The target was a PaaI family thioesterase from Lactobacillaceae, and the sequence shown may be only one domain of it: MDLIKYLGIETIELTAQKVRLRLAVTPQVSQPAGLVHGGINCVLAETAASLGASYQLDKNQQAVGSQINTSHLCAVRQGWLWVQATPVRQGRRQEVWIARTYQKSPAETTSLSTVTLSIINST
The binder was a nanobody of 118 residues, and this is where it started: QVQLVQSGGGLVQAGGSLRLSCAASVRDFSDYLMGWYRQAPGKQRELVADIITDDNTRYADSGKGRFTISRDNAKNTVYLQMNRLKPEDTAVYYCHALNLFNAADRAWGQGTQVTVSS

Here is the predicted structure of the unmutated complex.
Amino acid sequence: MDLIKYLGIETIELTAQKVRLRLAVTPQVSQPAGLVHGGINCVLAETAASLGASYQLDKNQQAVGSQINTSHLCAVRQGWLWVQATPVRQGRRQEVWIARTYQKSPAETTSLSTVTLSIINST
Amino acid sequence: QVQLVQSGGGLVQAGGSLRLSCAASVRDFSDYLMGWYRQAPGKQRELVADIITDDNTRYADSGKGRFTISRDNAKNTVYLQMNRLKPEDTAVYYCHALNLFNAADRAWGQGTQVTVSS
């Protein structure tokens, strides 16, 4: 079972310009204190950027995450945790995406990430 | 890696209908976002419709109300039903698949010509 399936991450919207995912907050994504583990924000951001960057790539290319920087802004306890990712730059060899996690709206951000992906040839 | 084989297409009079099919060689077809794109001469490839589940579909404005995307997970096949076809719908139509759980696992079909005569 891959990590995305294991965490129950659902793809709600996927285009080359915008990606929205969500997961239900369950014990498997929580730390012992009952809050969502901060690393979950990173997984959501990385996954969203990777799907968006990969969406219309040529068949012999891959988008590989090379850097992620995440600021954890608000604690999350229950309900649904969403991520919205949009590109800042979509170059030939590199893409940079901004991803925001939230529960109510993207404006009420619970974490903010910048994700850098290298575009490499598969062969 | 998903592999796609398209069928359907051809020549049809304006106002007519066609159904495009795309079969995938995979174990877990429900893991894939499936889509249809088209490319007319001198134009860029554009989305026509895509589908994650029967309740999560997206349509381009150009075909909205006339085109229906559907999937049969038992047959590993996605369909595009195109009704009330117009000459402007003339293009090569491409099937697309992206594994939602492994973004490196994606493919395009070989393309199918649709020609709508007036």
């Amino acid at each position: 079972m891959d990590l995305i399936k294991y965490l129950g991450i659902e793809t709600i919207e996927l285009t080359a310009q915008k990606v929205r995912l969500r997961l239900a907050v369950t014990p498997q994504v929580s730390q012992p204190a009952g809050l969502v583990h901060g690393g979950i924000n990173c997984v959501l951001a990385e996954t969203a950027a990777s799907l968006g960057a990969s969406y219309q790539l040529d068949k012999n290319q891959q988008a590989v995450g090379s850097q992620i920087n995440t600021s954890h802004l608000c604690a999350v306890r229950q309900g649904w945790l969403w991520v919205q990712a949009t590109p800042v730059r979509q170059g030939r060899r590199q893409e940079v995406w901004i991803a925001r996690t939230y529960q109510k709206s993207p404006a009420e951000t619970t974490s903010l990430s910048t994700v850098t992906l290298s575009i490499i040839n598969s062969t | 890696q998903v592999q796609l084989v398209q069928s359907g297409g051809g020549l049809v009079q304006a106002g007519g209908s066609l159904r495009l099919s795309c079969a995938a060689s995979v174990r877990d077809f429900s893991d894939y976002l499936m889509g249809w794109y088209r490319q007319a001469p001198g134009k860029q490839r554009e989305l026509v419709a895509d589908i994650i589940t029967d309740d999560n579909t997206r349509y381009a404005d150009s075909g909205k109300g006339r085109f229906t995307i559907s999937r049969d997970n038992a047959k590993n096949t996605v369909y595009l039903q195109m009704n009330r076809l117009k000459p402007e719908d003339t293009a090569v139509y491409y099937c697309h698949a992206l594994n939602l759980f492994n973004a490196a696992d994606r493919a395009w079909g070989q393309g199918t010509q649709v020609t709508v005569s007036s």

Residues were numbered straight along each chain, not by an antibody scheme. The site on the target combined three surfaces. Helical residues I4, K5, S50, L51, S54 and Y55 mixed greasy patches with a positive charge. Strand residues T11, I12, L14, T15, Q61 and Q62 lay alongside, and the loop from Q56 to K59 supplied L57 and the acidic D58. The nanobody met them with its three CDR loops and a few framework residues.

No laboratory binding data stood behind any of this: the structures were modelled, and every statement about stronger or weaker binding was a prediction. Each variant was compared with the best design so far, which I'll call the reference. The starting nanobody was the first reference.

We began in CDR3 with L100I. Swap in L100I and the nanobody ended up a weaker binder, by prediction. In the reference, L100 packed against the target's T11; the model could not place I100 with confidence. Both side chains are greasy and equal in size, so the likeliest culprit was shape, isoleucine being branched closer to the backbone. The reference stayed as it was.

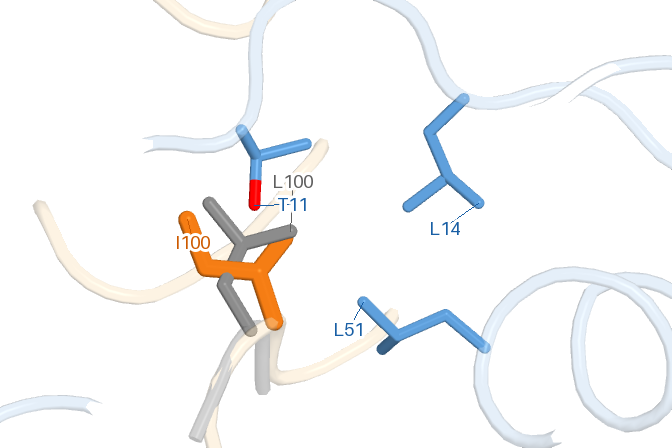
Close-up of L100I in the binder, with the old side chain in gray, the new one in orange, and target residues T11, L14 and L51 in blue. In every panel, a dashed line is a polar contact in that particular model; the text follows the consensus of the predictions, so the two can differ.

Next came D31T, in CDR1. The predicted verdict on D31T was much reduced binding. D31 had formed a salt bridge with the target's K5, whereas T31 had no reliable modelled position. Threonine carries no charge, so K5 probably lost its partner. D31 was kept.

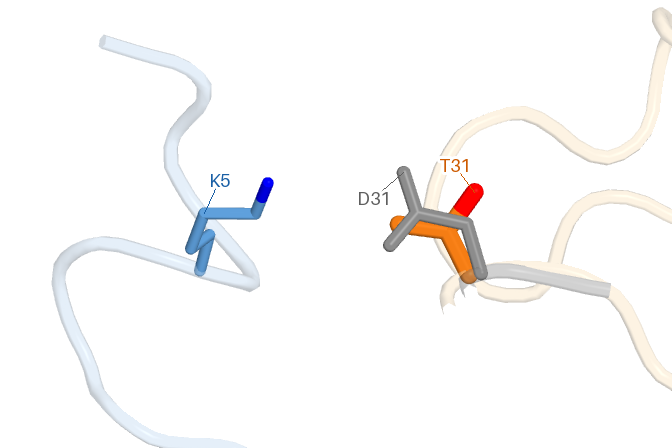
Close-up of D31T, with target residue K5.

Then A104H, in CDR3. The A104H variant was predicted to engage the target about as strongly as the reference did. A104 had only grazed the target's Q62, while H104 packed against it and hydrogen-bonded to it. The binder's R106 and W108 also gained hydrogen bonds to the backbone of L57. Why these extra contacts brought no predicted gain, the structures don't tell us. The reference kept A104.

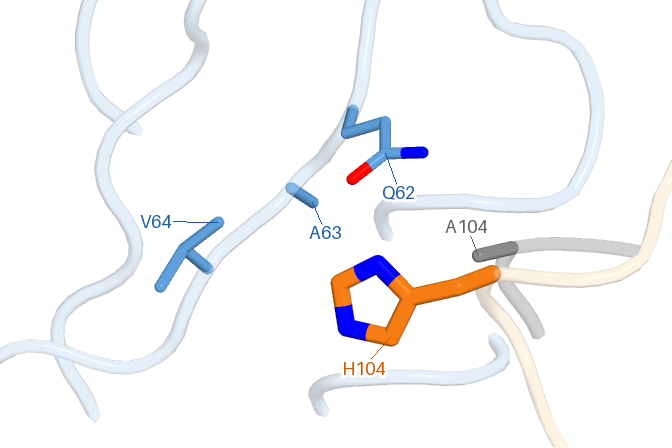
Close-up of A104H, with target residues Q62, A63 and V64.

The next substitution was L98R, again in CDR3. Per the model, L98R probably lowered affinity for the target, and by a wide margin. L98 had rested on the ring of the target's Y55; R98 found no dependable position. A long, charged side chain was probably a poor replacement for a greasy one here. L98 remained.

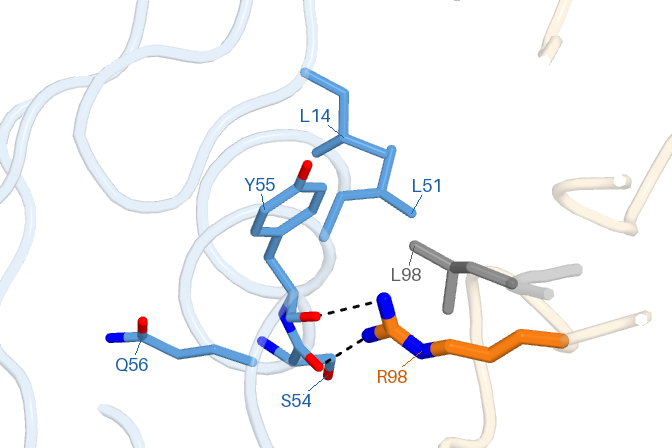
Close-up of L98R, with target residues L14, L51, S54, Y55 and Q56.

At the far end of CDR3 we tried R106F. Swap in R106F and the nanobody ended up a stronger binder, by prediction. R106 had packed on the target's L57, and its side chain had hydrogen-bonded to the backbone of D58 and Q61. F106 gave up those hydrogen bonds and packed on L57 and D58. Nearby, A103 now touched S50, and the backbones of A103 and A104 hydrogen-bonded to S54 and Q62. An aromatic ring probably suited greasy L57 well. F106 was carried forward into a new reference.

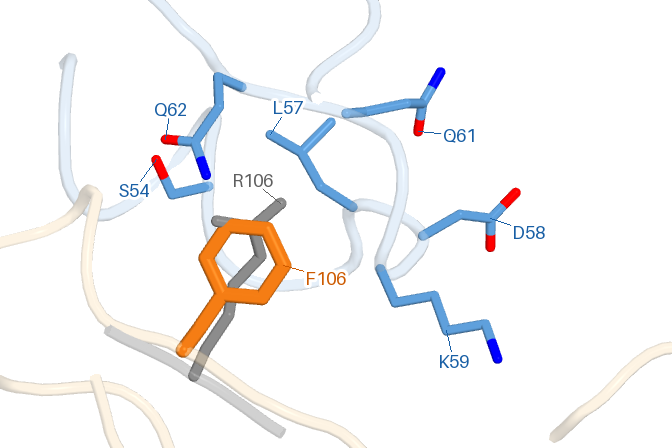
Close-up of R106F, with target residues S54, L57, D58, K59, Q61 and Q62.

On that reference we tested a pair, R58W/A104Q, in CDR2 and CDR3. The predicted verdict on R58W/A104Q was essentially unchanged binding. R58 had packed on the target's T15, but W58 held no steady contact. Q104 kept the backbone hydrogen bond to Q62 and added side-chain packing on it. The binder's Y37 exchanged a hydrogen bond with Y55 for packing on Q56. Gains and losses may have cancelled, though the pair can't show which substitution did what. Neither was kept.

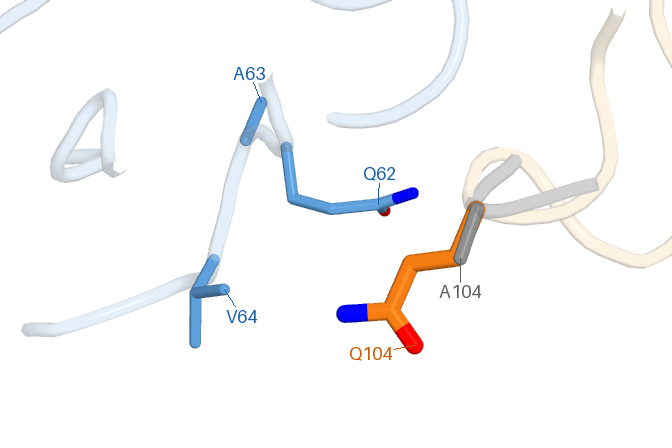
Close-up of A104Q, from the R58W/A104Q pair, with target residues Q62, A63 and V64.

Back in CDR3 came F101D. The F101D variant was predicted to engage the target far less strongly than the reference did. F101 had packed on the target's I4 and K5, and D101 could not be placed with confidence. Opposite charge near K5 might have looked attractive, but aspartate is short and charged, and so probably a poor neighbor for greasy I4. F101 stayed.

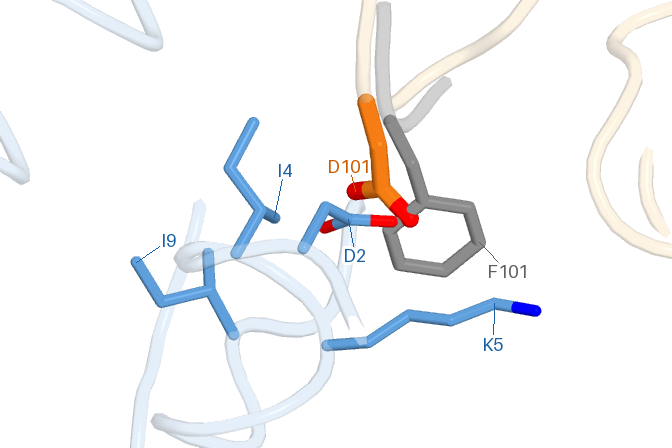
Close-up of F101D, laid onto the earlier design's pose, with target residues D2, I4, K5 and I9.

We returned to position 98 with L98M. Per the model, L98M probably did not alter affinity for the target. L98 had packed on L51 and Y55; M98 kept both and reached S54. Elsewhere, Y37 gained a hydrogen bond to Q56 while the backbone of A103 lost its own to S54. Methionine is also greasy and of similar size, which probably explains the tolerance. The reference kept L98.

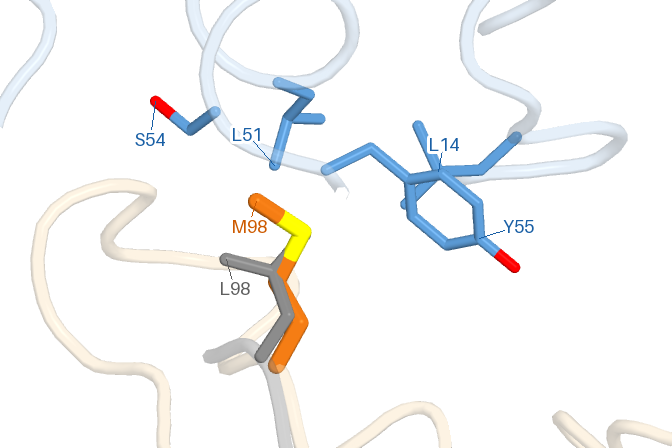
Close-up of L98M, with target residues L14, L51, S54 and Y55.

Another pair followed, N56V/F106L, in CDR2 and CDR3. Swap in N56V/F106L and the nanobody ended up a far weaker binder, by prediction. N56 had hydrogen-bonded to the backbone of the target's I12, and F106 had packed on L57 and D58; neither replacement had a trustworthy position. Valine's side chain cannot hydrogen-bond, and leucine has no aromatic ring. Either change could have contributed, and the pair leaves the blame shared. Both were dropped.

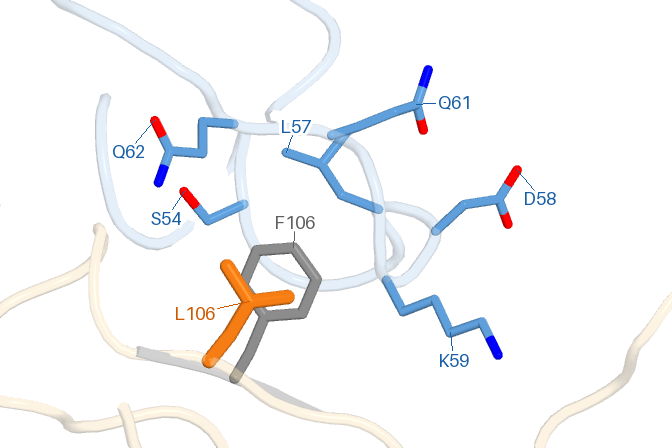
Close-up of F106L, from the N56V/F106L pair, with target residues S54, L57, D58, K59, Q61 and Q62.

Then T57P/F101Q, again spanning CDR2 and CDR3. The predicted verdict on T57P/F101Q was improved binding. Position 57 made no steady target contact before or after. Q101 kept the packing on I4 and K5, and its side chain added a hydrogen bond to the backbone of K5. Y37 packed on Q56, while N56 lost its bond to I12. Glutamine's polar end probably helped at K5, but P57 arrived with it, so the credit can't be divided. Both substitutions entered the new reference.

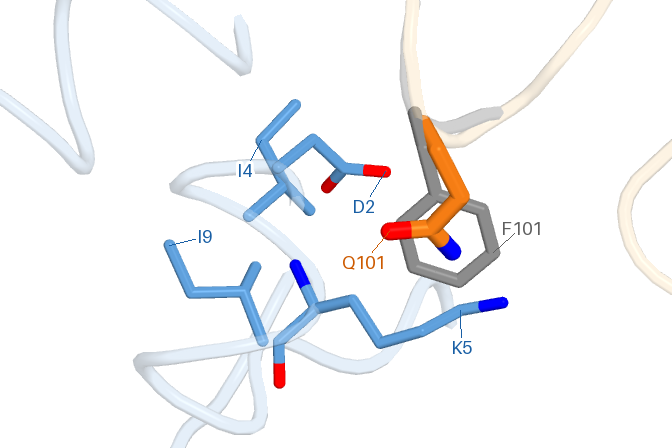
Close-up of F101Q, from the T57P/F101Q pair, with target residues D2, I4, K5 and I9.

The next pair was L33W/L100M, in CDR1 and CDR3. The L33W/L100M variant was predicted to engage the target far less strongly than the reference did. L33 had packed on the target's L14 and Y55, and L100 on T11; the model gave neither new side chain a confident position. Tryptophan is much bulkier than leucine and may not have fitted, but the two effects were not separated. Both leucines stayed.

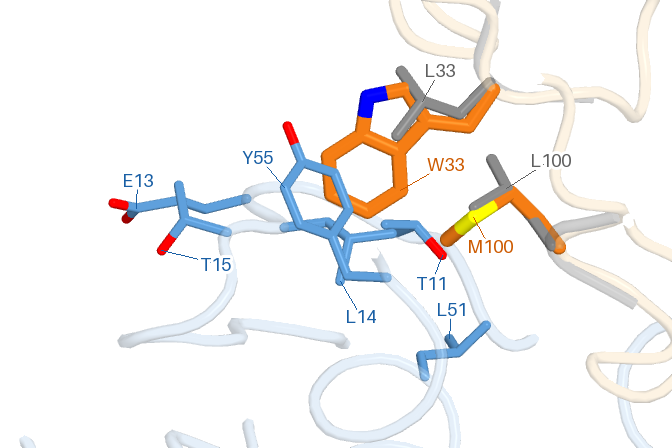
Close-up of L33W/L100M, laid onto the earlier design's pose, with target residues T11, E13, L14, T15, L51 and Y55.

We then tried Q101F/F106K, both in CDR3. Per the model, Q101F/F106K probably lowered affinity for the target. F101 still packed on I4 and K5 but lost the hydrogen bond to K5's backbone. K106 packed on S54 and L57, and its side chain hydrogen-bonded to the backbone of Q61. Meanwhile, contacts from Y37, A103 and A104 to Q56, S50 and Q62 disappeared. Lysine's lack of an aromatic face may have mattered, but the pair doesn't isolate it. Q101 and F106 were retained.

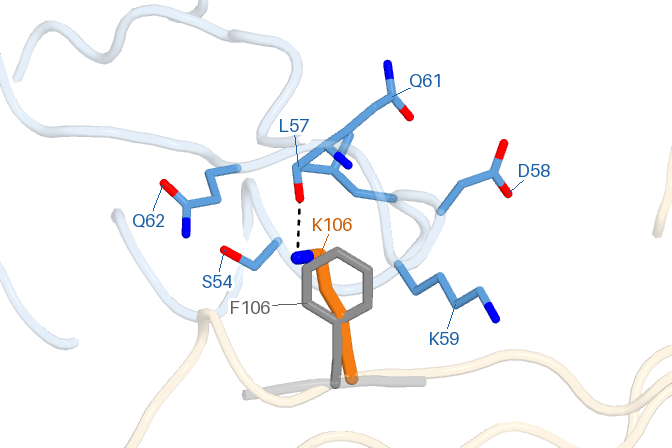
Close-up of F106K, from the Q101F/F106K pair, with target residues S54, L57, D58, K59, Q61 and Q62.

In CDR2 we paired I52S/R58K. Swap in I52S/R58K and the nanobody ended up a far weaker binder, by prediction. I52 had lightly touched the target's T11 and I12, and R58 had hydrogen-bonded to Y55 and to the backbone of L14. Neither S52 nor K58 had a confident position. Serine is smaller and more polar than isoleucine, a plausible cost, though this variant alone couldn't assign it. The reference was unchanged.

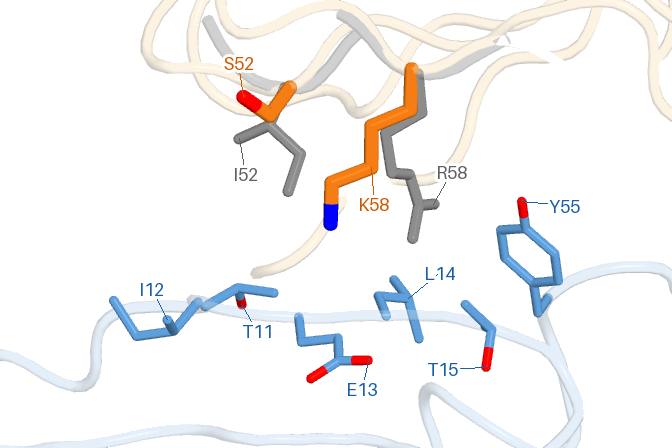
Close-up of I52S/R58K, laid onto the earlier design's pose, with target residues T11, I12, E13, L14, T15 and Y55.

So we tested R58K by itself. The predicted verdict on R58K was improved binding. K58 kept the hydrogen bond to Y55, gave up the one to L14's backbone, and packed on T15. Lysine preserved the positive charge, but the contacts don't clearly explain the gain. The comparison did clarify the previous pair: it had started from the same reference, so its predicted loss pointed to I52S. K58 joined the reference.

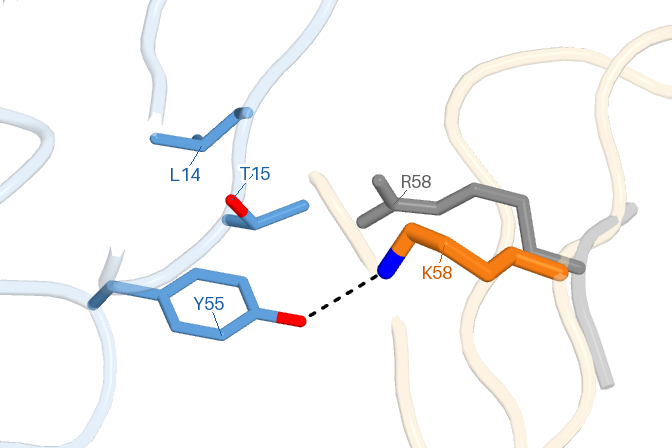
Close-up of R58K, with target residues L14, T15 and Y55.

Next was N99G, in CDR3. The N99G variant was predicted to engage the target about as strongly as the reference did. Both N99 and G99 only skimmed the target's L51, so there was probably little side-chain contact to lose. K58's hydrogen bond to Y55 did vanish, without a clear predicted penalty. N99 was kept.

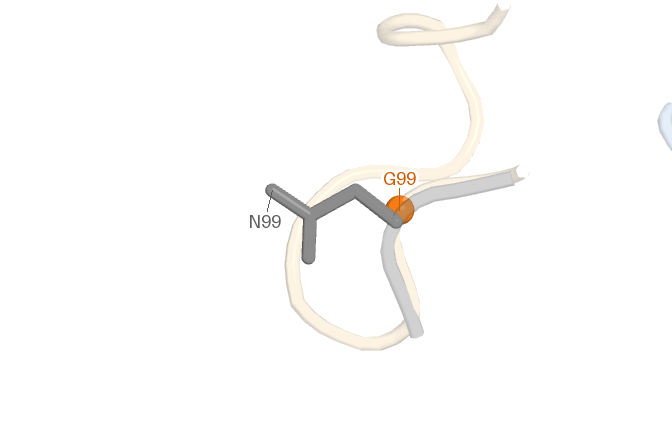
Close-up of N99G, where no target residue is close enough to be drawn.

Then came M34V, in CDR1. Per the model, M34V probably did not alter affinity for the target. Neither side chain made steady contact with the target, and both are greasy, so a small effect is unsurprising. M34 stayed.

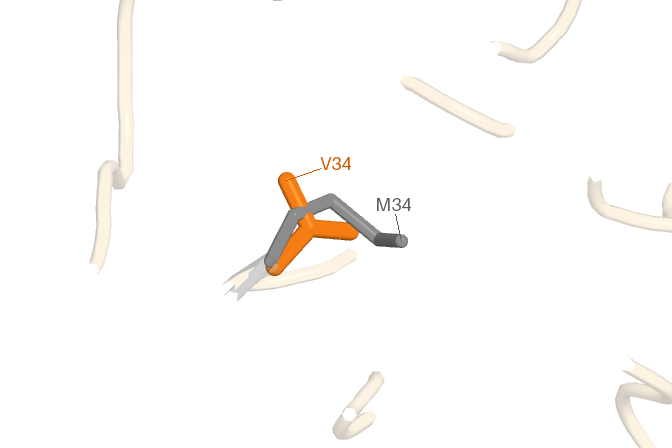
Close-up of M34V, where no target residue is close enough to be drawn.

That left the R58K variant as the best design, carrying T57P, R58K, F101Q and R106F, and predicted to bind far more strongly than the starting nanobody: QVQLVQSGGGLVQAGGSLRLSCAASVRDFSDYLMGWYRQAPGKQRELVADIITDDNPKYADSGKGRFTISRDNAKNTVYLQMNRLKPEDTAVYYCHALNLQNAADFAWGQGTQVTVSS

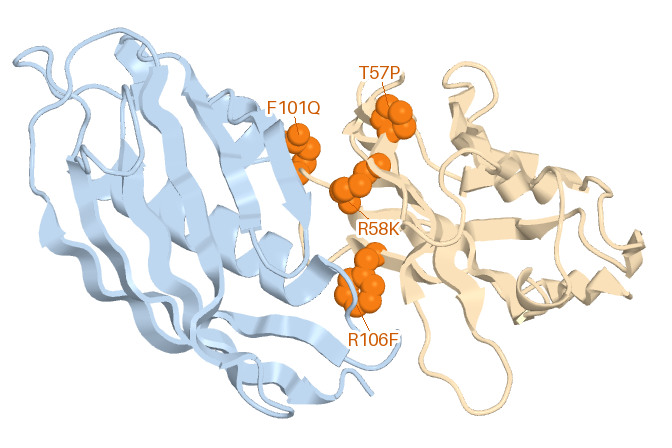
The whole final complex, with the target in pale blue, the binder in pale orange, and the side chains that differ from the start as orange spheres.

What does this target want from a binder? The predictions favor an acidic residue at 31 to pair with K5, and greasy side chains at 52 and 98. Position 98 accepted methionine but not arginine. At 100, leucine was preferred to isoleucine; methionine there, like tryptophan at 33, was tried only in a failing pair, so those two remain open.

At 106, phenylalanine against L57 was favored over arginine; leucine and lysine fared poorly, but only alongside other changes. At 101, the predictions favor a side chain that can pack on I4 and K5, with glutamine promising but never separated from P57, and aspartate best avoided. At 58, lysine beat arginine. Positions 34, 99 and 104 tolerated the single changes tried, so they look like poor places to seek large gains. And A104H is a useful caution: more modelled contacts did not guarantee stronger predicted binding.